The surface this antibody Fv covers on glutaredoxin is a mix of loops and helices. It offers a patch of aromatic and proline side chains, a cluster of positive charges, and a helical stretch where acidic and basic residues sit side by side.

The target: MMTMNDKEKIENIIKSDEVVVFMKGTPDFPQCGFSANVIGILNYFNIKFTSFNVLEDNLVREGIKNYSNWPTIPQIYIKKEFVGGCDILRELAENGEIEDLFQKHNITYQVKKN

The starting design: VH: QVQLQHSGGGLEQPGGSLRISCAASGFTVRDSRMSWVRQAPGKGLQWVSTIYEIGGKTHYADSVRGRFTVSRDTSKNMVYLQMNSLRVEDTALYYCVKSDEDGEFWGQGTLVTVSS VL: DIQMTQSPATLSVSPGETVTLSCRASQSILMGVAWYRHKAGQAPMILVSGASIRESGAPARFSGSGYGTEFTLTITSLQSEDFAVYYCLQSFLSTFTFGQGTKVEVK

Numbering runs sequentially along each chain. Antibody residues are marked heavy or light, and all others belong to the target. Every structure here is modelled, and each change's effect is inferred from the predicted interface rather than measured. Each design is built on, and compared with, the best one so far, called the template.

Q: Heavy D31, in CDR-H1, rests against target P71. Is predicted binding tighter or looser after heavy D31G?

A: Looser. Glycine only grazes P71 and T72, and heavy E53 slips off W70. The aspartate probably helps fill out this edge of the interface.

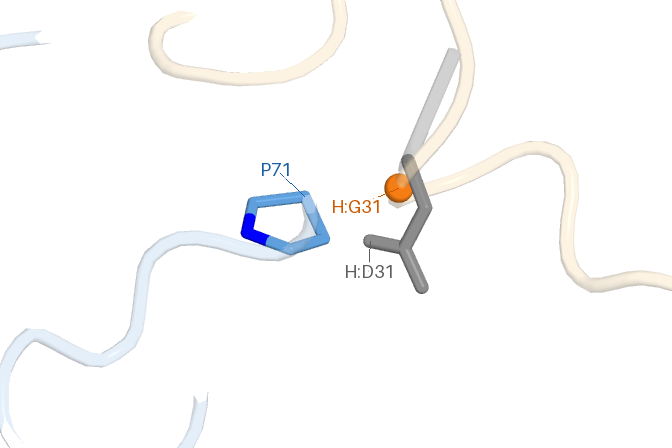
Heavy D31G beside target P71, with the old side chain gray, the new one orange and the target blue. Only one of the repeated predictions is pictured each time, with dashes for its possible hydrogen bonds; a bond that most other predictions lack is treated as absent in the text.

Q: Light I53, in CDR-L2, lies against target P30, Q31 and C32. Does light I53V send predicted binding up, down or flat?

A: Up, and this becomes the template. Valine keeps the same partners, while light L30 moves from G40 to I41 and light M31 picks up N37 and G40. A smaller branched side chain may let the light chain settle more comfortably.

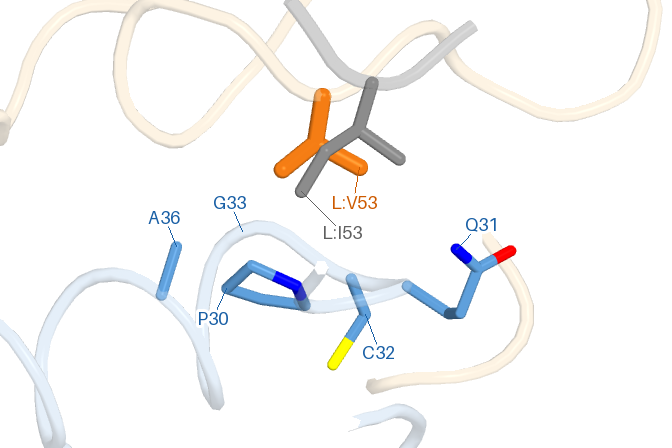
Light I53V with target P30, Q31 and C32.

Q: Heavy E101, in CDR-H3, forms salt bridges with target R61 and K65, hydrogen bonds to K24 and the I73 backbone, and packs against K24, C32, T72 and I73. Framework residue light S49 hydrogen bonds to the G33 backbone. Do heavy E101W and light S49N do anything to binding?

A: Yes, they weaken it in the model. Tryptophan keeps much of the packing but loses the salt bridges and the I73 bond, and asparagine merely leans on G33. Lost polar pairing is a plausible cause, at either position.

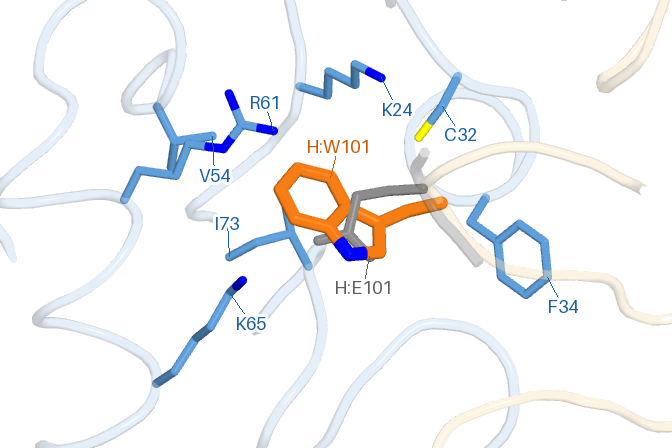
Heavy E101W among target K24, R61, K65 and I73.

Q: Light G32, in CDR-L1, makes a backbone hydrogen bond to target N37. Light G32F: good idea or bad idea?

A: Neither, really. Predicted binding holds steady, and the template stays. The ring packs against N37, I41 and R90, but the backbone bond goes, as do hydrogen bonds from heavy Y52 to E91 and heavy E53 to T72. Gains and losses may cancel.

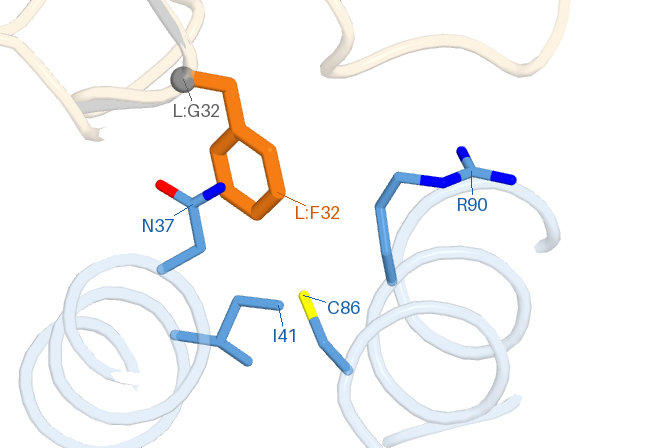
Light G32F with target N37, I41 and R90.

Q: Heavy E53, in CDR-H2, packs against target W70 and P71 and hydrogen bonds to T72, close to the like-charged D87. Light F92, in CDR-L3, touches I41 and R90, with a backbone bond to the latter. Do heavy E53G and light F92I favour binding or disfavour it?

A: The prediction disfavours them. Glycine has no lasting contact, and isoleucine touches N37 instead. Any relief from repulsion by D87 seems outweighed by the contacts lost across both sites.

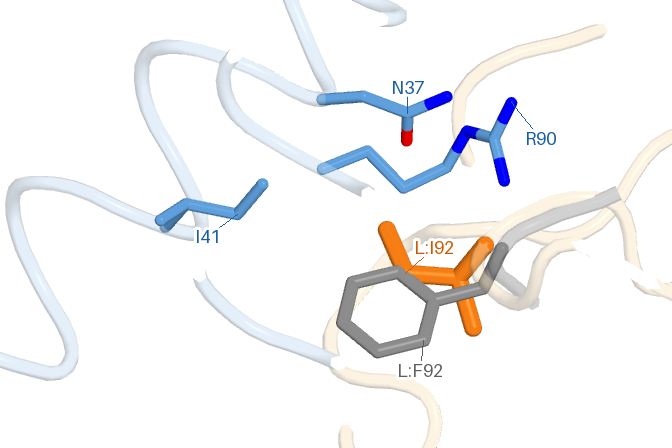
Light F92I with target N37, I41 and R90.

Q: Light V53 sits against target P30, Q31 and C32, while light S94, in CDR-L3, hydrogen bonds to target E94 through side chain and backbone. Tighter or looser after light V53T and S94E?

A: Far looser, by prediction, and the model cannot place the antibody reliably. That leaves no contacts to read. A glutamate facing target E94 could be repelled, and threonine makes a greasy contact more polar, but neither is tested alone.

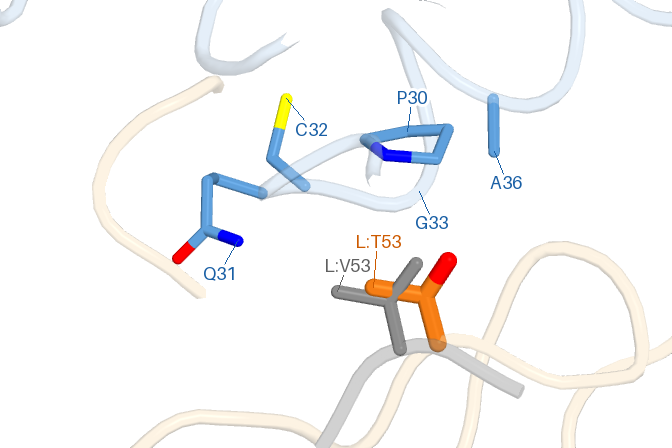
Light V53T with target P30, Q31 and C32.

Q: Light G50, in CDR-L2, just brushes target G33, A36 and N37. Up, down or flat for light G50S?

A: Predicted binding goes down. Serine touches G33 and hydrogen bonds to its backbone, yet heavy Y52, E53 and H59 all lose hydrogen bonds. Even a small side chain here may nudge the whole antibody out of position.

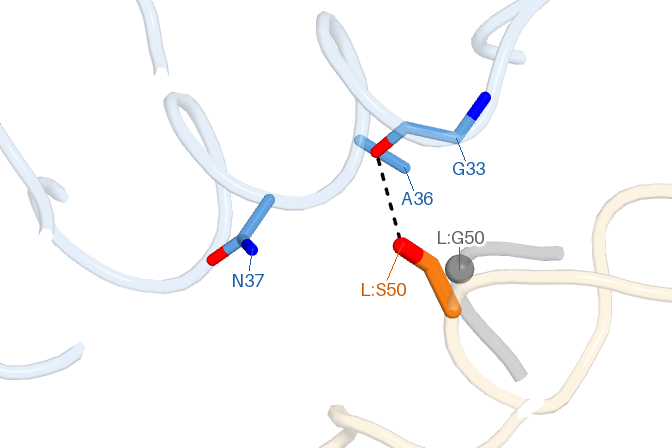
Light G50S near target G33, A36 and N37.

Q: Heavy S99, in CDR-H3, touches target F34. Light L93, in CDR-L3, packs against target E94 and makes a backbone bond to R90. Do heavy S99V and light L93E have any effect?

A: Yes, modelled binding weakens. Valine still touches F34, while the new glutamate lies against target E94 and the R90 bond disappears. Charge repulsion is a natural suspect, though valine may contribute.

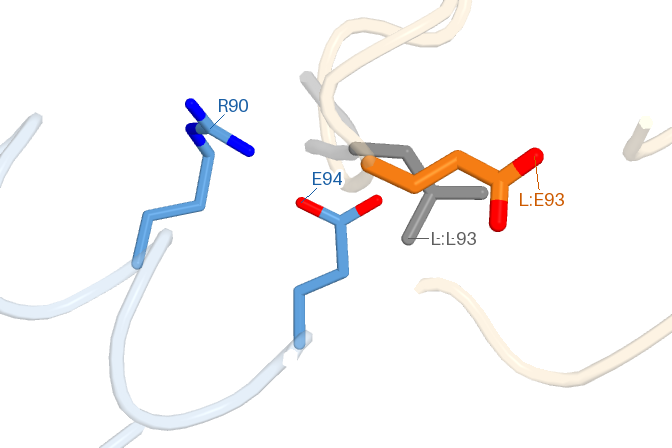
Light L93E with target R90 and E94.

Q: Light V53 contacts the target's P30 to C32 stretch, and light F92 contacts I41 and R90. Are light V53K and F92G a good idea or a bad one?

A: Predicted binding drops sharply, with no dependable model of the complex. A long, charged lysine may not fit where valine does, and glycine removes an entire aromatic ring. Their shares of the loss are unknown.

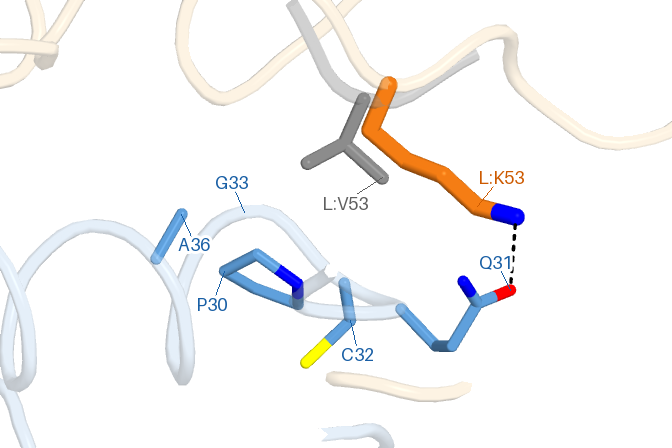
Light V53K with target P30, Q31 and C32.

Q: Heavy E53 meets target W70, P71 and T72, and light S49 bonds to the G33 backbone. Do heavy E53L and light S49Y favour binding or disfavour it?

A: They strongly disfavour it in the model. Leucine packs against W70 and T72, and tyrosine against C32 and G33, but both original hydrogen bonds are gone. Hydrophobic bulk seems a poor substitute in at least one of these places.

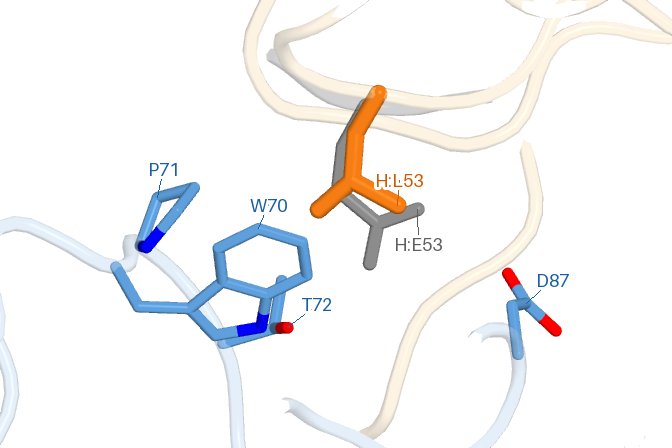
Heavy E53L with target W70, P71, T72 and D87.

Q: Heavy S99 lies against the ring of target F34. Tighter or looser after heavy S99D, with nothing else changed?

A: Looser, says the prediction. Aspartate still touches F34, while heavy Y52, E53 and H59 lose hydrogen bonds. Tucking a negative charge against a nonpolar ring is probably costly.

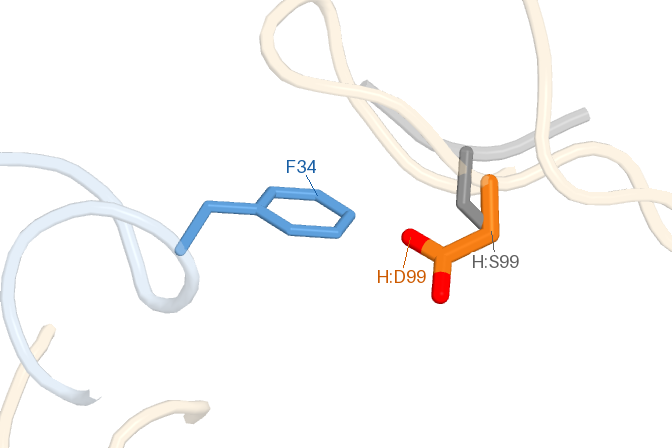
Heavy S99D beside target F34.

Q: Heavy E101 pairs with target R61 and K65 and nestles among K24, C32, T72 and I73. Up, down or flat for heavy E101L alone?

A: Far down in predicted binding. Leucine keeps only the backbone bond to K24 and packing against I73. This isolated change suggests that the carboxylate matters greatly, since leucine can neither balance the positive charges nor bond to the I73 backbone.

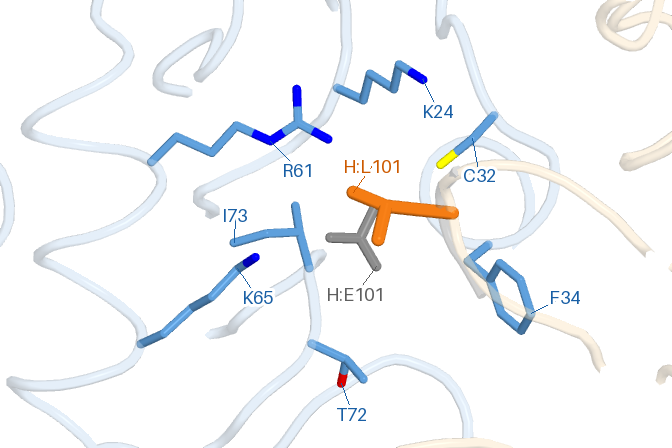
Heavy E101L among target K24, R61, K65 and I73.

Q: Heavy E101 holds those same salt bridges in the template, and light F96, in CDR-L3, skims target R90. Does heavy E101L together with light F96N do anything to binding?

A: Yes, it greatly weakens predicted binding. Leucine touches K24 and I73 without salt bridges, and asparagine finds no stable partner. Heavy E101L already causes a large drop alone, so this says little about light F96N.

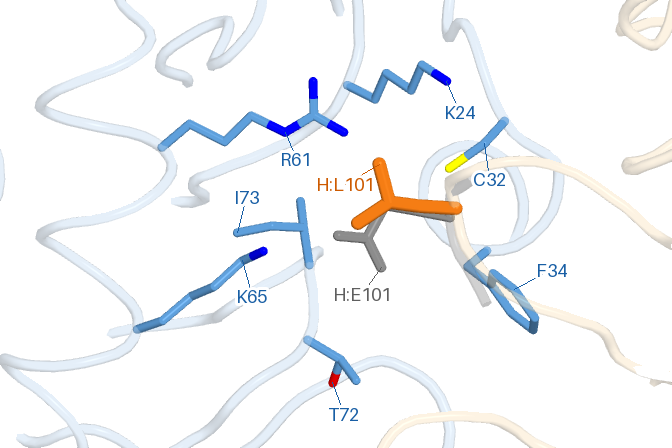
Heavy E101L, from the paired design, among target K24, R61, K65 and I73.

Q: Heavy Y52, in CDR-H2, packs against target D87 and E91 and hydrogen bonds to R90 and E91, while heavy E101 engages the basic cluster. Heavy Y52I with E101I: good idea or bad?

A: Binding is predicted to drop. Heavy I52 keeps only D87, and heavy I101 packs against K24, C32 and I73 with no salt bridges. The fall is smaller than with heavy E101L, perhaps because more packing survives, though the second change clouds the comparison.

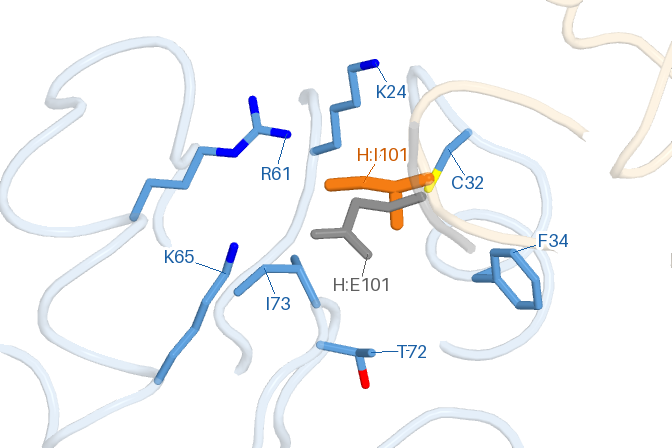
Heavy E101I among target K24, C32, R61, K65 and I73.

Q: Light L30, in CDR-L1, rests on target I41 and Y44, and light S94 hydrogen bonds to target E94. Do light L30V and S94L favour binding or disfavour it?

A: The model disfavours them heavily. Valine touches G40 instead, and leucine packs against target R90, E91 and E94, keeping only the backbone bond. Shorter reach at one site and a greasy group among charges at the other could both hurt.

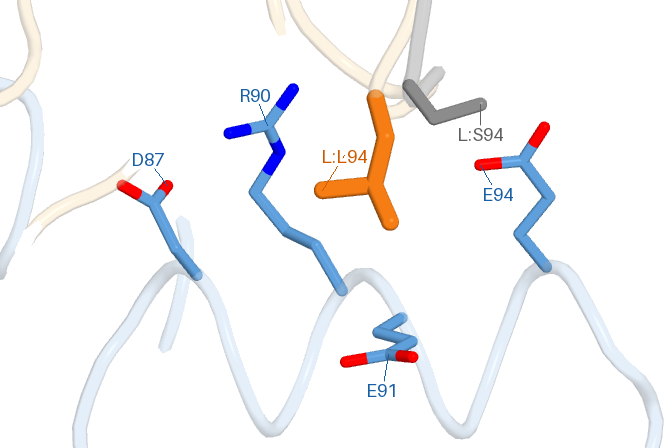
Light S94L with target D87, R90, E91 and E94.

Q: Light S91, in CDR-L3, makes only glancing contact with target R90. Tighter or looser after light S91A?

A: Neither, really, in the prediction, so the template is unchanged. Alanine bonds to R90 through its backbone, which suggests the serine hydroxyl is dispensable.

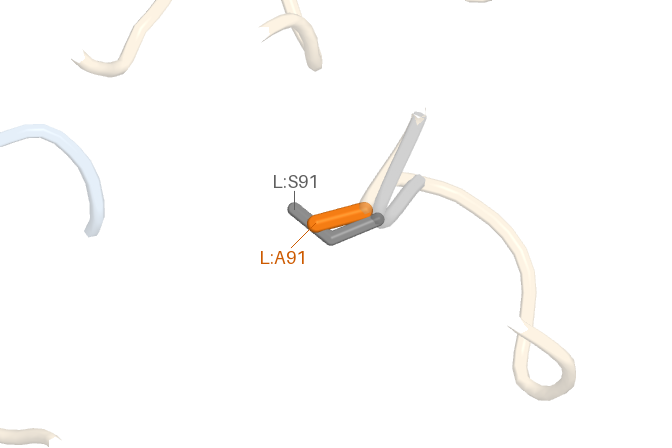
Light S91A, with no target residue near enough to draw.

Q: Heavy K57, in CDR-H2, packs against target E91 and forms a salt bridge with it, and light G32 bonds to N37 through its backbone. Up, down or flat for heavy K57R with light G32F?

A: Predicted binding goes up, and both changes enter the template. Arginine keeps the salt bridge, phenylalanine packs against N37, I41 and R90, and light S94 gains a hydrogen bond to R90. Light G32F alone is neutral, so the gain likely comes from arginine or from the pairing. Heavy Y52 loses its bond to E91 here too, so that loss is a poor explanation for the earlier drops.

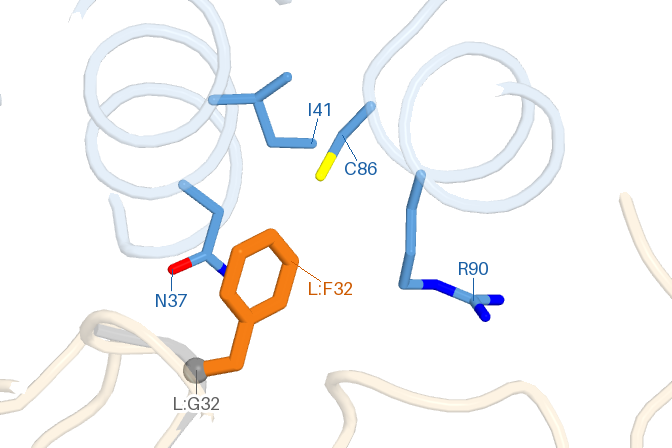
Light G32F, from the paired design, with target N37, I41 and R90.

Q: Heavy E53 still touches target W70 and P71 and bonds to T72, and light F96 now packs against R90. Do heavy E53H and light F96T do anything to binding?

A: Yes, predicted binding weakens greatly. Histidine keeps the packing but loses the T72 bond, and threonine has no consistent target contact. Either loss could matter, and this design cannot separate them.

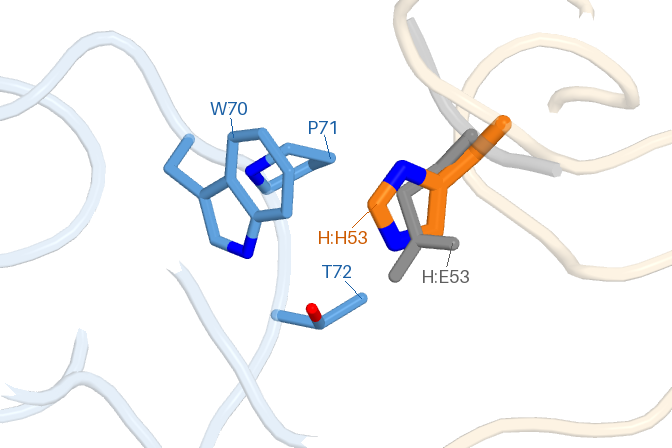
Heavy E53H with target W70, P71 and T72.

The best design overall carries light I53V, light G32F and heavy K57R. It is predicted to bind better than the start, with a confidently modelled interface.

Its sequence: VH: QVQLQHSGGGLEQPGGSLRISCAASGFTVRDSRMSWVRQAPGKGLQWVSTIYEIGGRTHYADSVRGRFTVSRDTSKNMVYLQMNSLRVEDTALYYCVKSDEDGEFWGQGTLVTVSS VL: DIQMTQSPATLSVSPGETVTLSCRASQSILMFVAWYRHKAGQAPMILVSGASVRESGAPARFSGSGYGTEFTLTITSLQSEDFAVYYCLQSFLSTFTFGQGTKVEVK

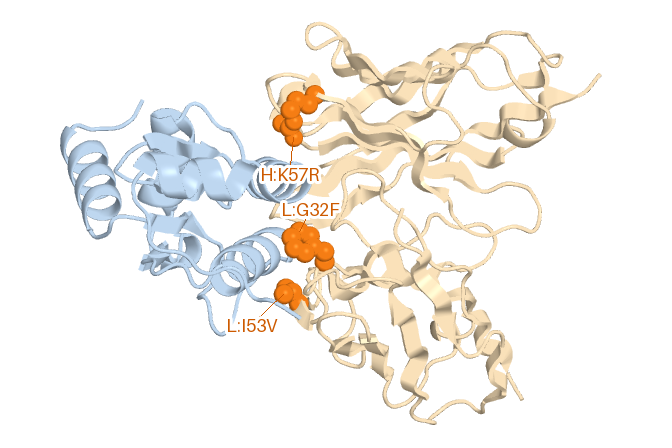
The final complex, with the target pale blue, the antibody pale orange and the changed side chains as orange spheres.

So what does this target want? The predictions most clearly favour glutamate at heavy 101, facing the basic cluster of K24, R61 and K65 with heavy D102 alongside. Every hydrophobic replacement tried there appears in a poorer design. They also favour a compact valine at light 53 against P30 to C32, glycine at light 50, and aspartate over glycine at heavy 31.

Around target R90 and E91, they favour arginine at heavy 57 together with phenylalanine at light 32, while light 91 accepts serine or alanine. Evidence from paired changes, which is less certain, supports keeping heavy Y52 and E53, the hydrogen-bonding serines at light 49 and 94, and the hydrophobic light L30, F92 and F96.

The predictions argue against acidic side chains beside target F34 or, more tentatively, target E94, and against trading salt bridges for hydrophobic bulk. A new local contact counts for little unless the rest of the interface stays in place.